Client: The target is a polyhydroxyalkanoic acid system protein from Gammaproteobacteria: MAFRISLPGVTGALAGTGLHFLTAIQIESMSTIDIRSLHTLNHDAALIAADELAQDLAQKFAIDYGWDGDVIHFERPGVHGQIEVHDQRIEIRAHLGFLLIMLKPAIEQEIVRYLREHFGCDI

The starting binder is a nanobody, numbered sequentially rather than by an antibody scheme: QVQLQESGGGLVQAGGSLRLSCAASGGISRLSAMGWFRQAPGKEREFVAASEWIDDSTYYADSVRGRFTISRDNAKNTVYLEMNSLKPEDTAVYYCAAALGRNPRSIEKKYYIFWGQGTQVTVSS

In silico complex, binder last:
Amino acid sequence: MAFRISLPGVTGALAGTGLHFLTAIQIESMSTIDIRSLHTLNHDAALIAADELAQDLAQKFAIDYGWDGDVIHFERPGVHGQIEVHDQRIEIRAHLGFLLIMLKPAIEQEIVRYLREHFGCDI
Amino acid sequence: QVQLQESGGGLVQAGGSLRLSCAASGGISRLSAMGWFRQAPGKEREFVAASEWIDDSTYYADSVRGRFTISRDNAKNTVYLEMNSLKPEDTAVYYCAAALGRNPRSIEKKYYIFWGQGTQVTVSS
């Protein structure tokens, strides 16, 4: 079961250590993929398109994945992520470990390309 | 919308036979496999049998090999599970499941996206 933990404003609590604050934010941003967009597919078509995206990512980046309901979970050492498929929206979140940070732009580029071409996303 | 509809469950005595059916409808052009899982009370859903569309490959759990046979009718998009020599241990809710257009490892639940509502099979001693 995936937890969503959101702590808005936590970054402001570190104002007294401004350098550490900026460094922590930069590291988290470099290691995290967070893409959310509306899509134009009906739900079954969105599930099929999401599976094709997941297959492509799995093949290109050696990542295993599986389904739990309408959510794809990705697993390998250094990757923990998911694709949530909603009726009119798709949400993709991943955390990349040190070994995979350099692949982040390539992974994001593939996701954005697929969303534009196959989901009708405006991103 | 993809829908899977199971039928054929029921009560049968040990040593008996049943045939389950699962018909797929709606949006099915990308399905690559259909199969059966089962869940006994208090246990996790476990793999039973699967048929891959592309090459007619079939897979069986060790506990049912030789007793159960999966088959399919491509014209009807239907998969069947013939269950022979049934044992009380086969008592469970049987779920039909379908996987998408890659060649999945058909024995693992996580590769199946679409699921039926389940049909009860009860094997009495």

Where do they meet?

Consultant: On a helical stretch of the target, Asp44 to Gln55, and a strand, Asp64 to Trp67. The binder's CDR3 spans both, while CDR1 and the N-terminus meet the helix. Every structure and binding effect here is computed, not measured.

Client: What does Lys110Ser do in the binder's CDR3?

Consultant: Lys110 forms a salt bridge with target Asp64, rests against Gly66 and hydrogen-bonds with Trp67, backbone to backbone. The mutant comes out behind the start in the prediction. It has no reliable pose, perhaps because serine is too short to replace lysine along the strand.

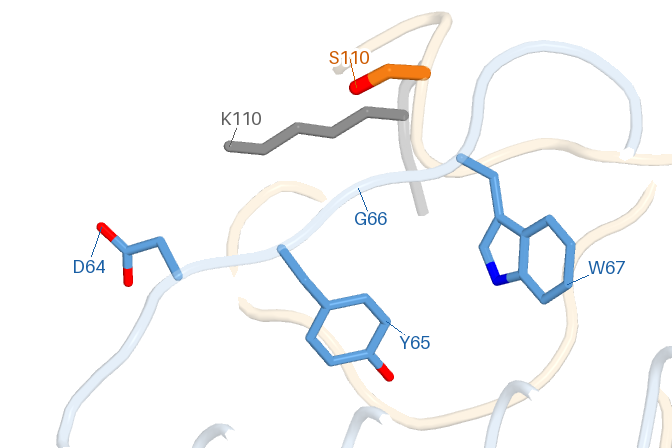
Lys110Ser near target Asp64 to Trp67, with the old side chain gray, the new orange and target residues blue. Each close-up shows one of several predicted models, with close polar atoms joined by dashes; the discussion ignores those that don't recur across predictions.

Client: And Gly27Gln in CDR1, with Arg102Lys, Pro104Arg and Ile113Val in CDR3?

Consultant: On the target, Gly27 grazes Ile48, Arg102 lies against Gln55, Pro104 has no steady partner, and Ile113 sits on Leu47 and Trp67. This mutant comes out far ahead in the prediction and becomes the running best. Gln27 packs against Ile48, Arg104 contacts and hydrogen-bonds to Tyr65, and Val113 keeps isoleucine's partners, while Lys102 only skims Gln55. Binder Gly101 gains a backbone hydrogen bond to Asp51; Tyr111 loses its bond to Asp64. Broader coverage may help, but no substitution is isolated.

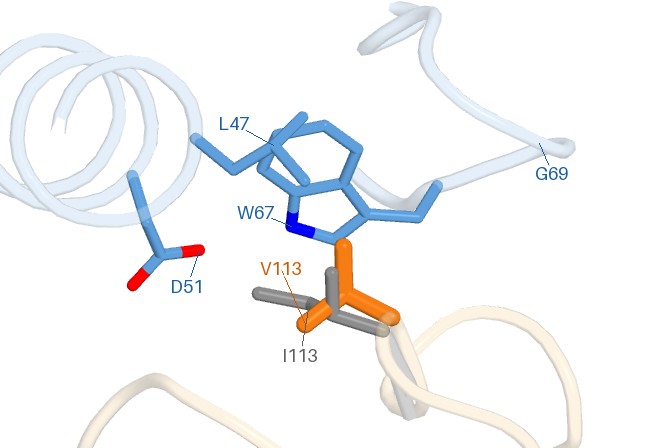
Ile113Val with target Leu47, Asp51, Trp67 and Gly69.

Client: What about Lys110Ser on this background?

Consultant: Lys110 still holds target Asp64, Gly66 and Trp67. The prediction puts the mutant far behind the running best. The binder shifts, taking Ser110 to target Asp68 and Gly69, which suggests lysine helps fix its place along the strand.

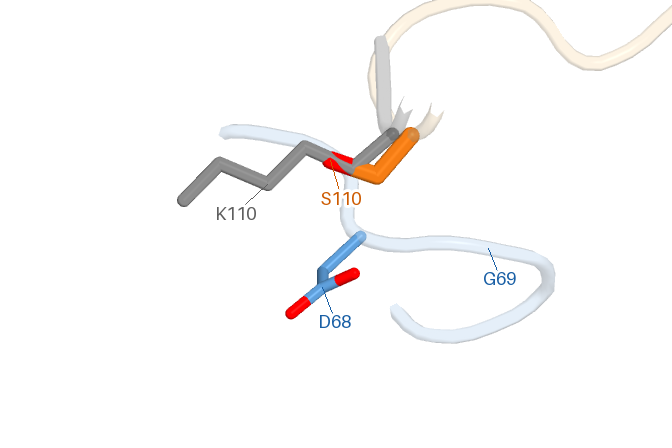
Lys110Ser with target Asp68 and Gly69, the old binder overlaid on the new pose.

Client: Lys102Gly?

Consultant: Lys102 only brushes target Gln55. The mutant comes out behind in the prediction. Gly102 has no lasting contact, and so small a loss explains little; glycine may loosen the loop.

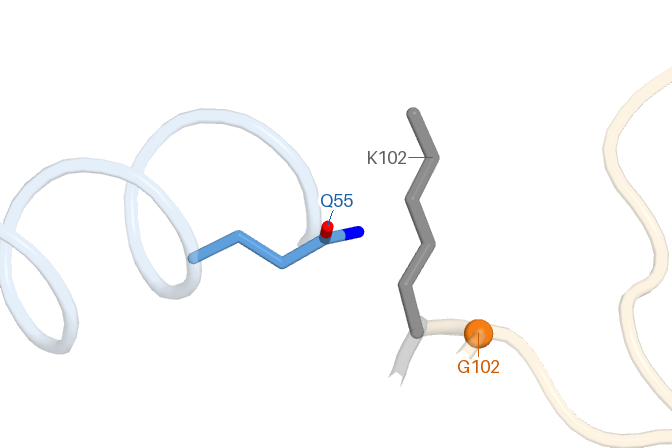
Lys102Gly beside target Gln55.

Client: Lys110Tyr with Val113Phe?

Consultant: Lys110 grips the target strand, and Val113 nestles against Leu47 and Trp67. Together they come out far behind in the prediction. No dependable pose emerges; phenylalanine may crowd its site, though either substitution could be responsible.

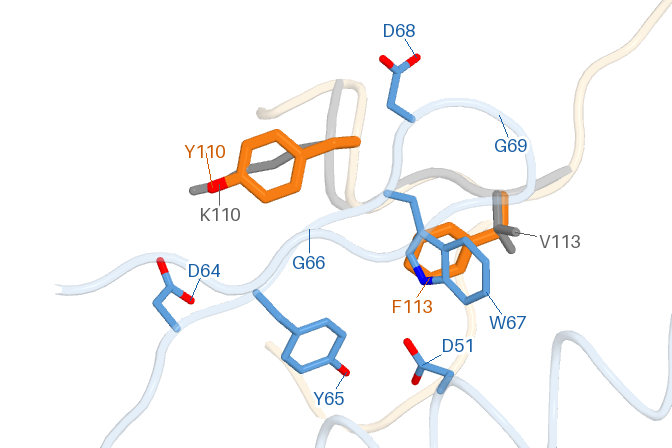
Lys110Tyr and Val113Phe overlaid on the earlier pose, near target Asp51 and Asp64 to Gly69.

Client: Arg30Lys, Gly101Ala, Lys110Pro and Phe114Gly?

Consultant: Arg30 contacts target Ile48 and Glu52, Gly101 bonds to Asp51, Lys110 holds the strand, and Phe114 covers Asp44 and Leu47. In the prediction, this mutant falls far behind. Its placement is uncertain. Proline lacks a backbone NH and glycine removes a packing ring, both plausible costs.

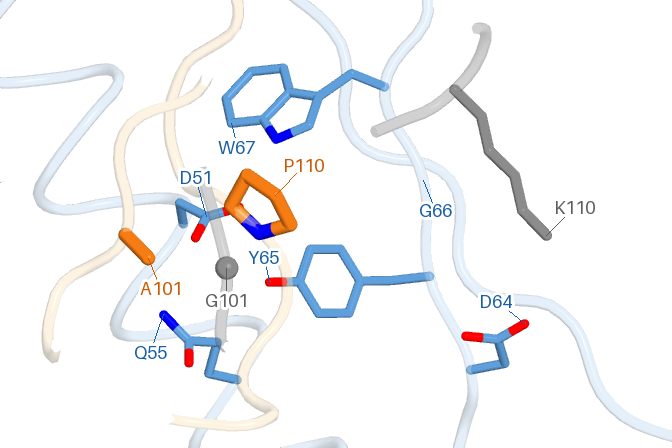
Lys110Pro and Gly101Ala overlaid on the earlier pose, near target Asp51, Gln55 and Asp64 to Trp67.

Client: Val113Leu alone?

Consultant: Val113 touches target Leu47 and Trp67. Leucine comes out far behind in the prediction, with no settled pose. Valine and isoleucine both branch at the beta carbon and leucine branches farther out, so shape probably matters beyond hydrophobicity.

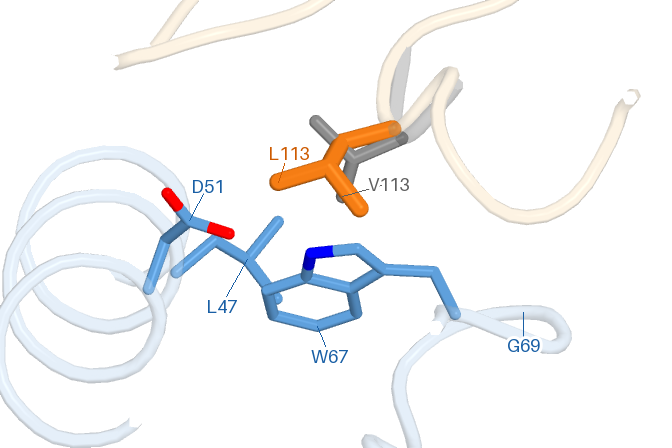
Val113Leu overlaid on the earlier pose, with target Leu47, Asp51, Trp67 and Gly69.

Client: Leu100Tyr, Tyr111Phe, Val113Phe and Phe114Gln?

Consultant: Leu100 lies on target Ile48 and Asp51, Tyr111 grazes Tyr65, Val113 meets Leu47 and Trp67, and Phe114 meets Asp44 and Leu47. The combination lands far behind in the prediction. It finds no clear pose, possibly because its hydrophobic face is reshaped in several places.

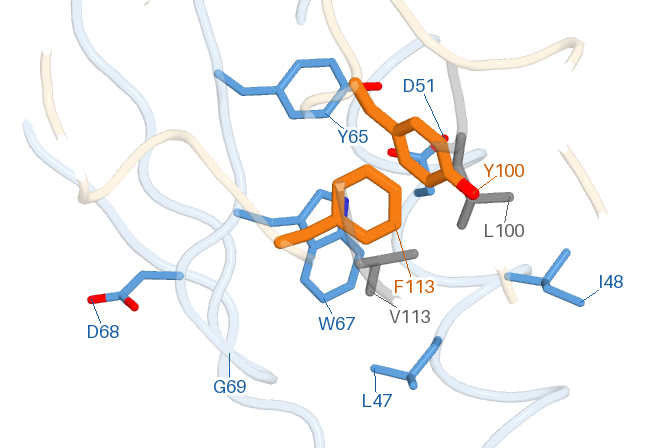
Val113Phe and Leu100Tyr near target Leu47, Ile48, Asp51, Tyr65 and Trp67.

Client: Leu31Phe, in CDR1?

Consultant: Leu31 has no regular target contact. The mutant comes out ahead in the prediction and is the new running best. Phe31 makes none either, but binder Gln27 now reaches target Ala45, so the effect may be indirect, through loop shape.

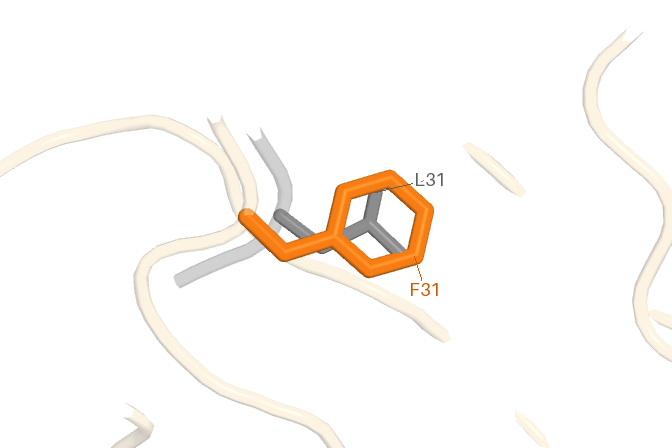
Leu31Phe, with no target residue close enough to draw.

Client: Gln27Trp, Leu100Tyr, Lys110Arg and Tyr111Glu?

Consultant: Gln27 covers target Ala45 and Ile48, and Leu100 covers Ile48 and Asp51. Lys110 holds the strand and now Glu75 too; Tyr111 skims Asp64 and Tyr65. The prediction leaves this mutant far behind, without a trustworthy pose. Crowding at the helix or glutamate near Asp64 could be responsible.

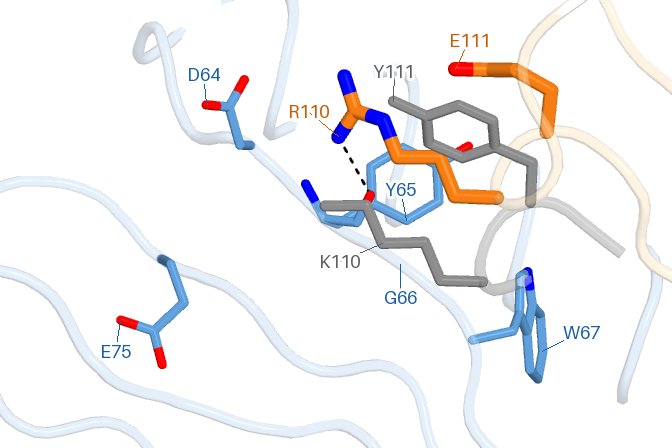
Lys110Arg and Tyr111Glu near target Asp64 to Trp67 and Glu75.

Client: Arg30Lys with Lys110Arg?

Consultant: Arg30 rests on target Ile48 and forms a salt bridge with Glu52; Lys110 contacts Asp64, Gly66, Trp67 and Glu75. The pair comes out ahead in the prediction and is carried forward. Lys30 keeps arginine's partners. Arg110 gives up Glu75 but adds a hydrogen bond to Tyr65's backbone, while binder Arg104 loses one to that residue. Arginine's broad hydrogen-bonding head may suit the strand, though the substitutions are not separated.

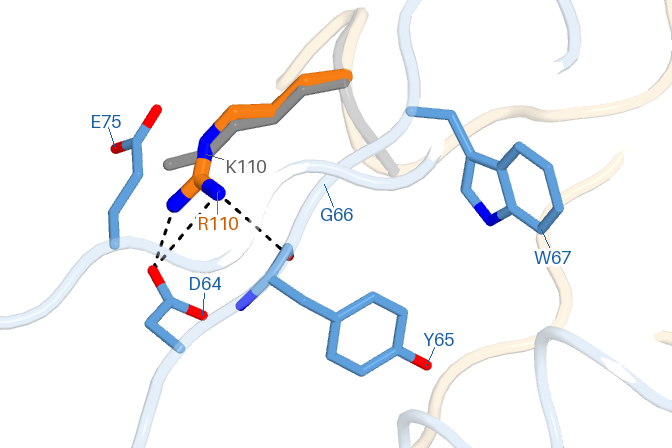
Lys110Arg with target Asp64 to Trp67 and Glu75.

Client: Arg104Ser, Arg110Ser, Tyr112Asp and Val113Thr?

Consultant: Both arginines bond to target Tyr65's backbone, with Arg110 also holding Asp64, Gly66 and Trp67. Tyr112 brushes Trp67, and Val113 packs there and on Leu47. This set comes out far behind in the prediction. No firm pose remains, plausibly because the serines cannot span the same surface.

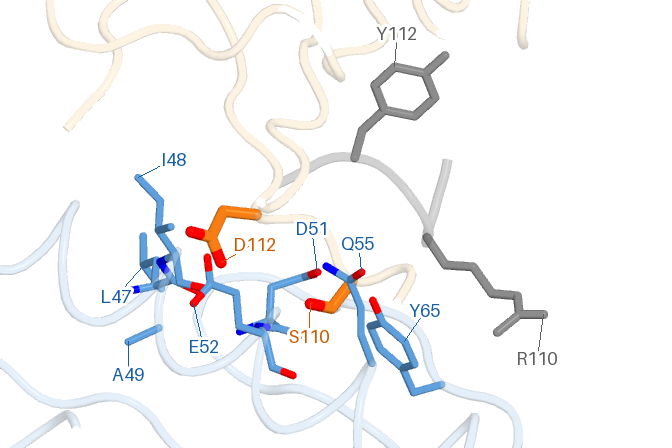
Arg110Ser and Tyr112Asp overlaid on the earlier pose, with target residues including Leu47, Asp51, Gln55 and Tyr65.

Client: Gly101Ser, Arg104Tyr, Tyr111Arg and Phe114Leu?

Consultant: Gly101 now just grazes target Asp51, Gln55 and Tyr65; Arg104 holds Tyr65; Tyr111 skims Tyr65 and Trp67; Phe114 covers Asp44, Leu47 and Ile48. The mutant finishes far behind in the prediction. Ser101 and Tyr104 both bond to Tyr65, and Arg111 brushes Trp67. However, Leu114 retains only Ile48, binder Val2 leaves Asp44, and Gln27 leaves Ala45. Losses on the helix may outweigh gains on the strand.

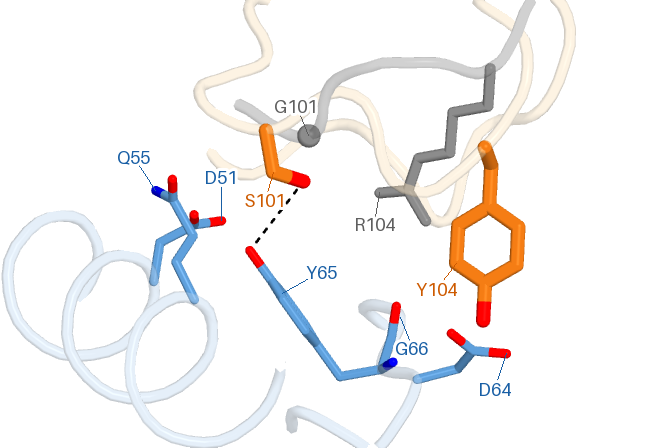
Arg104Tyr and Gly101Ser with target Asp51, Gln55 and Asp64 to Gly66, the old binder overlaid on the new pose.

Client: Arg110Ser by itself?

Consultant: Arg110 engages the target from Asp64 to Trp67. Serine comes out far behind in the prediction. It keeps Gly66 and Trp67 but loses Asp64 and Tyr65, and binder Arg104 also lets go of Tyr65. A long side chain here seems to support neighboring contacts.

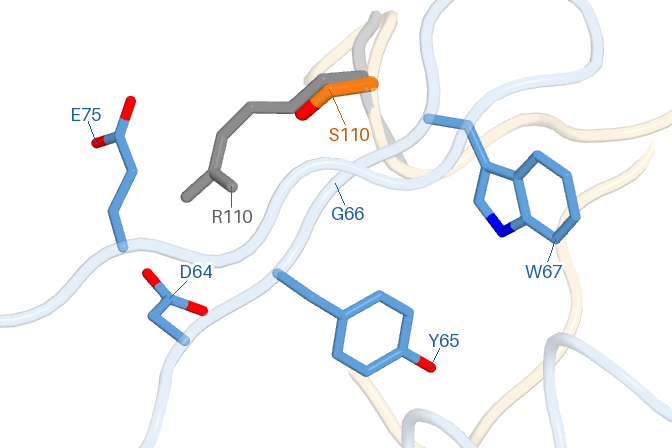
Arg110Ser with target Asp64 to Trp67 and Glu75.

Client: Arg104Trp?

Consultant: Arg104 lies against target Tyr65 and bonds to its backbone. The prediction has tryptophan far behind. It makes no steady contact, probably because its rigid ring cannot reach Tyr65 in the same way.

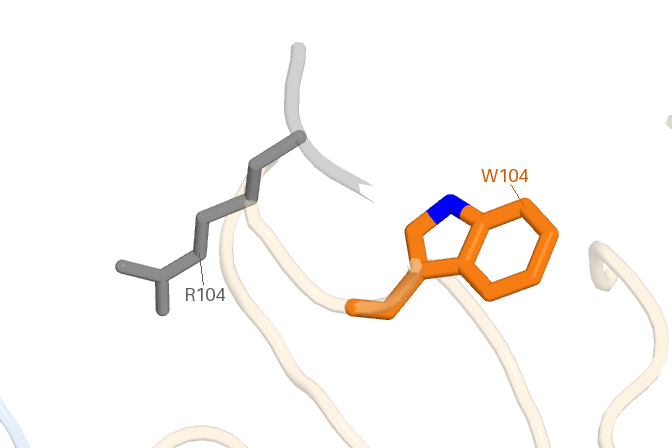
Arg104Trp, the old binder overlaid on the new pose, with no target residue close enough to draw.

Client: Arg110Trp?

Consultant: Arg110 pairs with target Asp64, bonds to Tyr65 and Trp67, and covers Gly66. The mutant comes out about level in the prediction, so arginine stays. Trp110 keeps only Gly66 and the Trp67 backbone bond. Serine keeps those too, so the contacts don't explain the difference; a broad ring over glycine may compensate for the lost salt bridge.

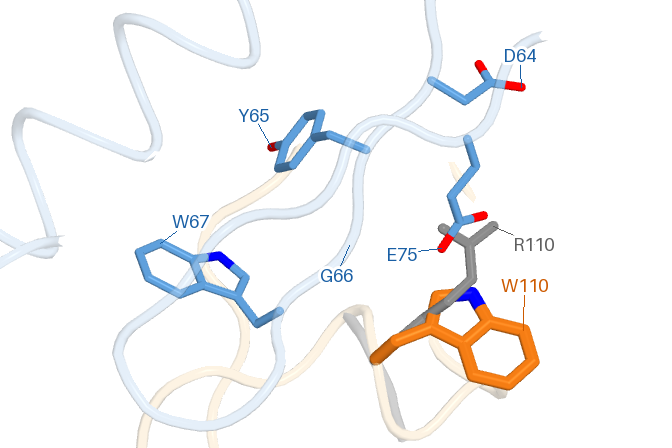
Arg110Trp with target Asp64 to Trp67 and Glu75.

Client: Lys30Trp, Leu100Arg, Arg110Asn and Phe114Asn?

Consultant: Lys30, Leu100 and Phe114 all touch target Ile48, reaching Glu52, Asp51 and Leu47 respectively, while Arg110 holds the strand. This mutant trails far behind in the prediction. Its pose is unresolved, perhaps because salt bridges and hydrophobic packing are disrupted together.

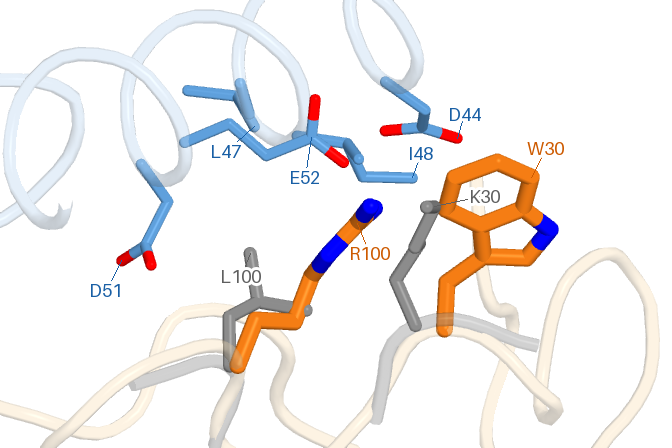
Lys30Trp and Leu100Arg overlaid on the earlier pose, near target Asp44, Leu47, Ile48, Asp51 and Glu52.

Client: Lys30Arg, with Ile54Asn in the binder's CDR2?

Consultant: Lys30 contacts target Ile48 and Glu52; Ile54 has no stable partner. The prediction shows roughly a tie, and the running best stands. Arg30 keeps the same contacts and Asn54 gains none, suggesting either basic residue serves at 30.

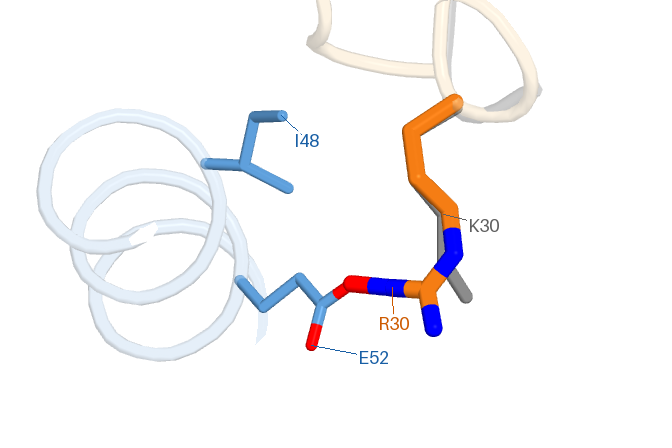
Lys30Arg with target Ile48 and Glu52.

Client: Which design is best overall?

Consultant: The one carrying Gly27Gln, Arg30Lys, Leu31Phe, Arg102Lys, Pro104Arg, Lys110Arg and Ile113Val. It comes out far ahead of the start in the prediction, with a confidently modelled interface: QVQLQESGGGLVQAGGSLRLSCAASGQISKFSAMGWFRQAPGKEREFVAASEWIDDSTYYADSVRGRFTISRDNAKNTVYLEMNSLKPEDTAVYYCAAALGKNRRSIEKRYYVFWGQGTQVTVSS

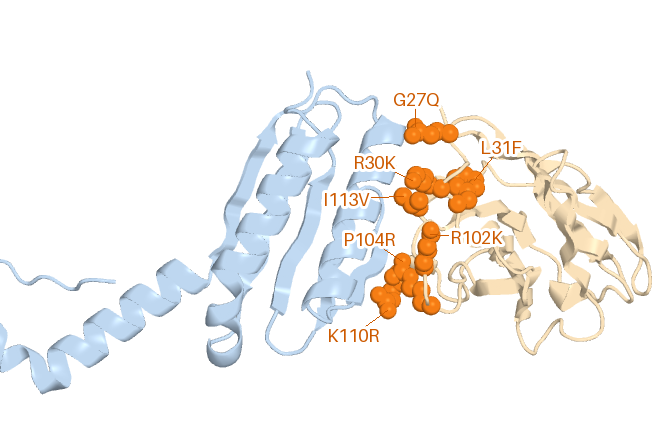
The final complex, target pale blue and binder pale orange, with side chains that differ from the start as orange spheres.

Client: What does this target want from a binder?

Consultant: The predictions favor holding helix and strand together. On the strand, they favor arginine at binder position 104, against target Tyr65, and a large residue at 110, over Gly66 with a backbone bond to Trp67. Arginine or tryptophan serves there, so charge appears optional. Position 113 suits a compact, beta-branched hydrophobic residue against Leu47 and Trp67.

On the helix, the favored design sets Gln27, Leu100 and Phe114 around target Ile48, Val2 at Asp44, and a basic residue at 30 beside Glu52, though none is tested alone. Phe31 seems to help indirectly. The predictions argue against serine at 110, leucine at 113, tryptophan at 104 and glycine at 102.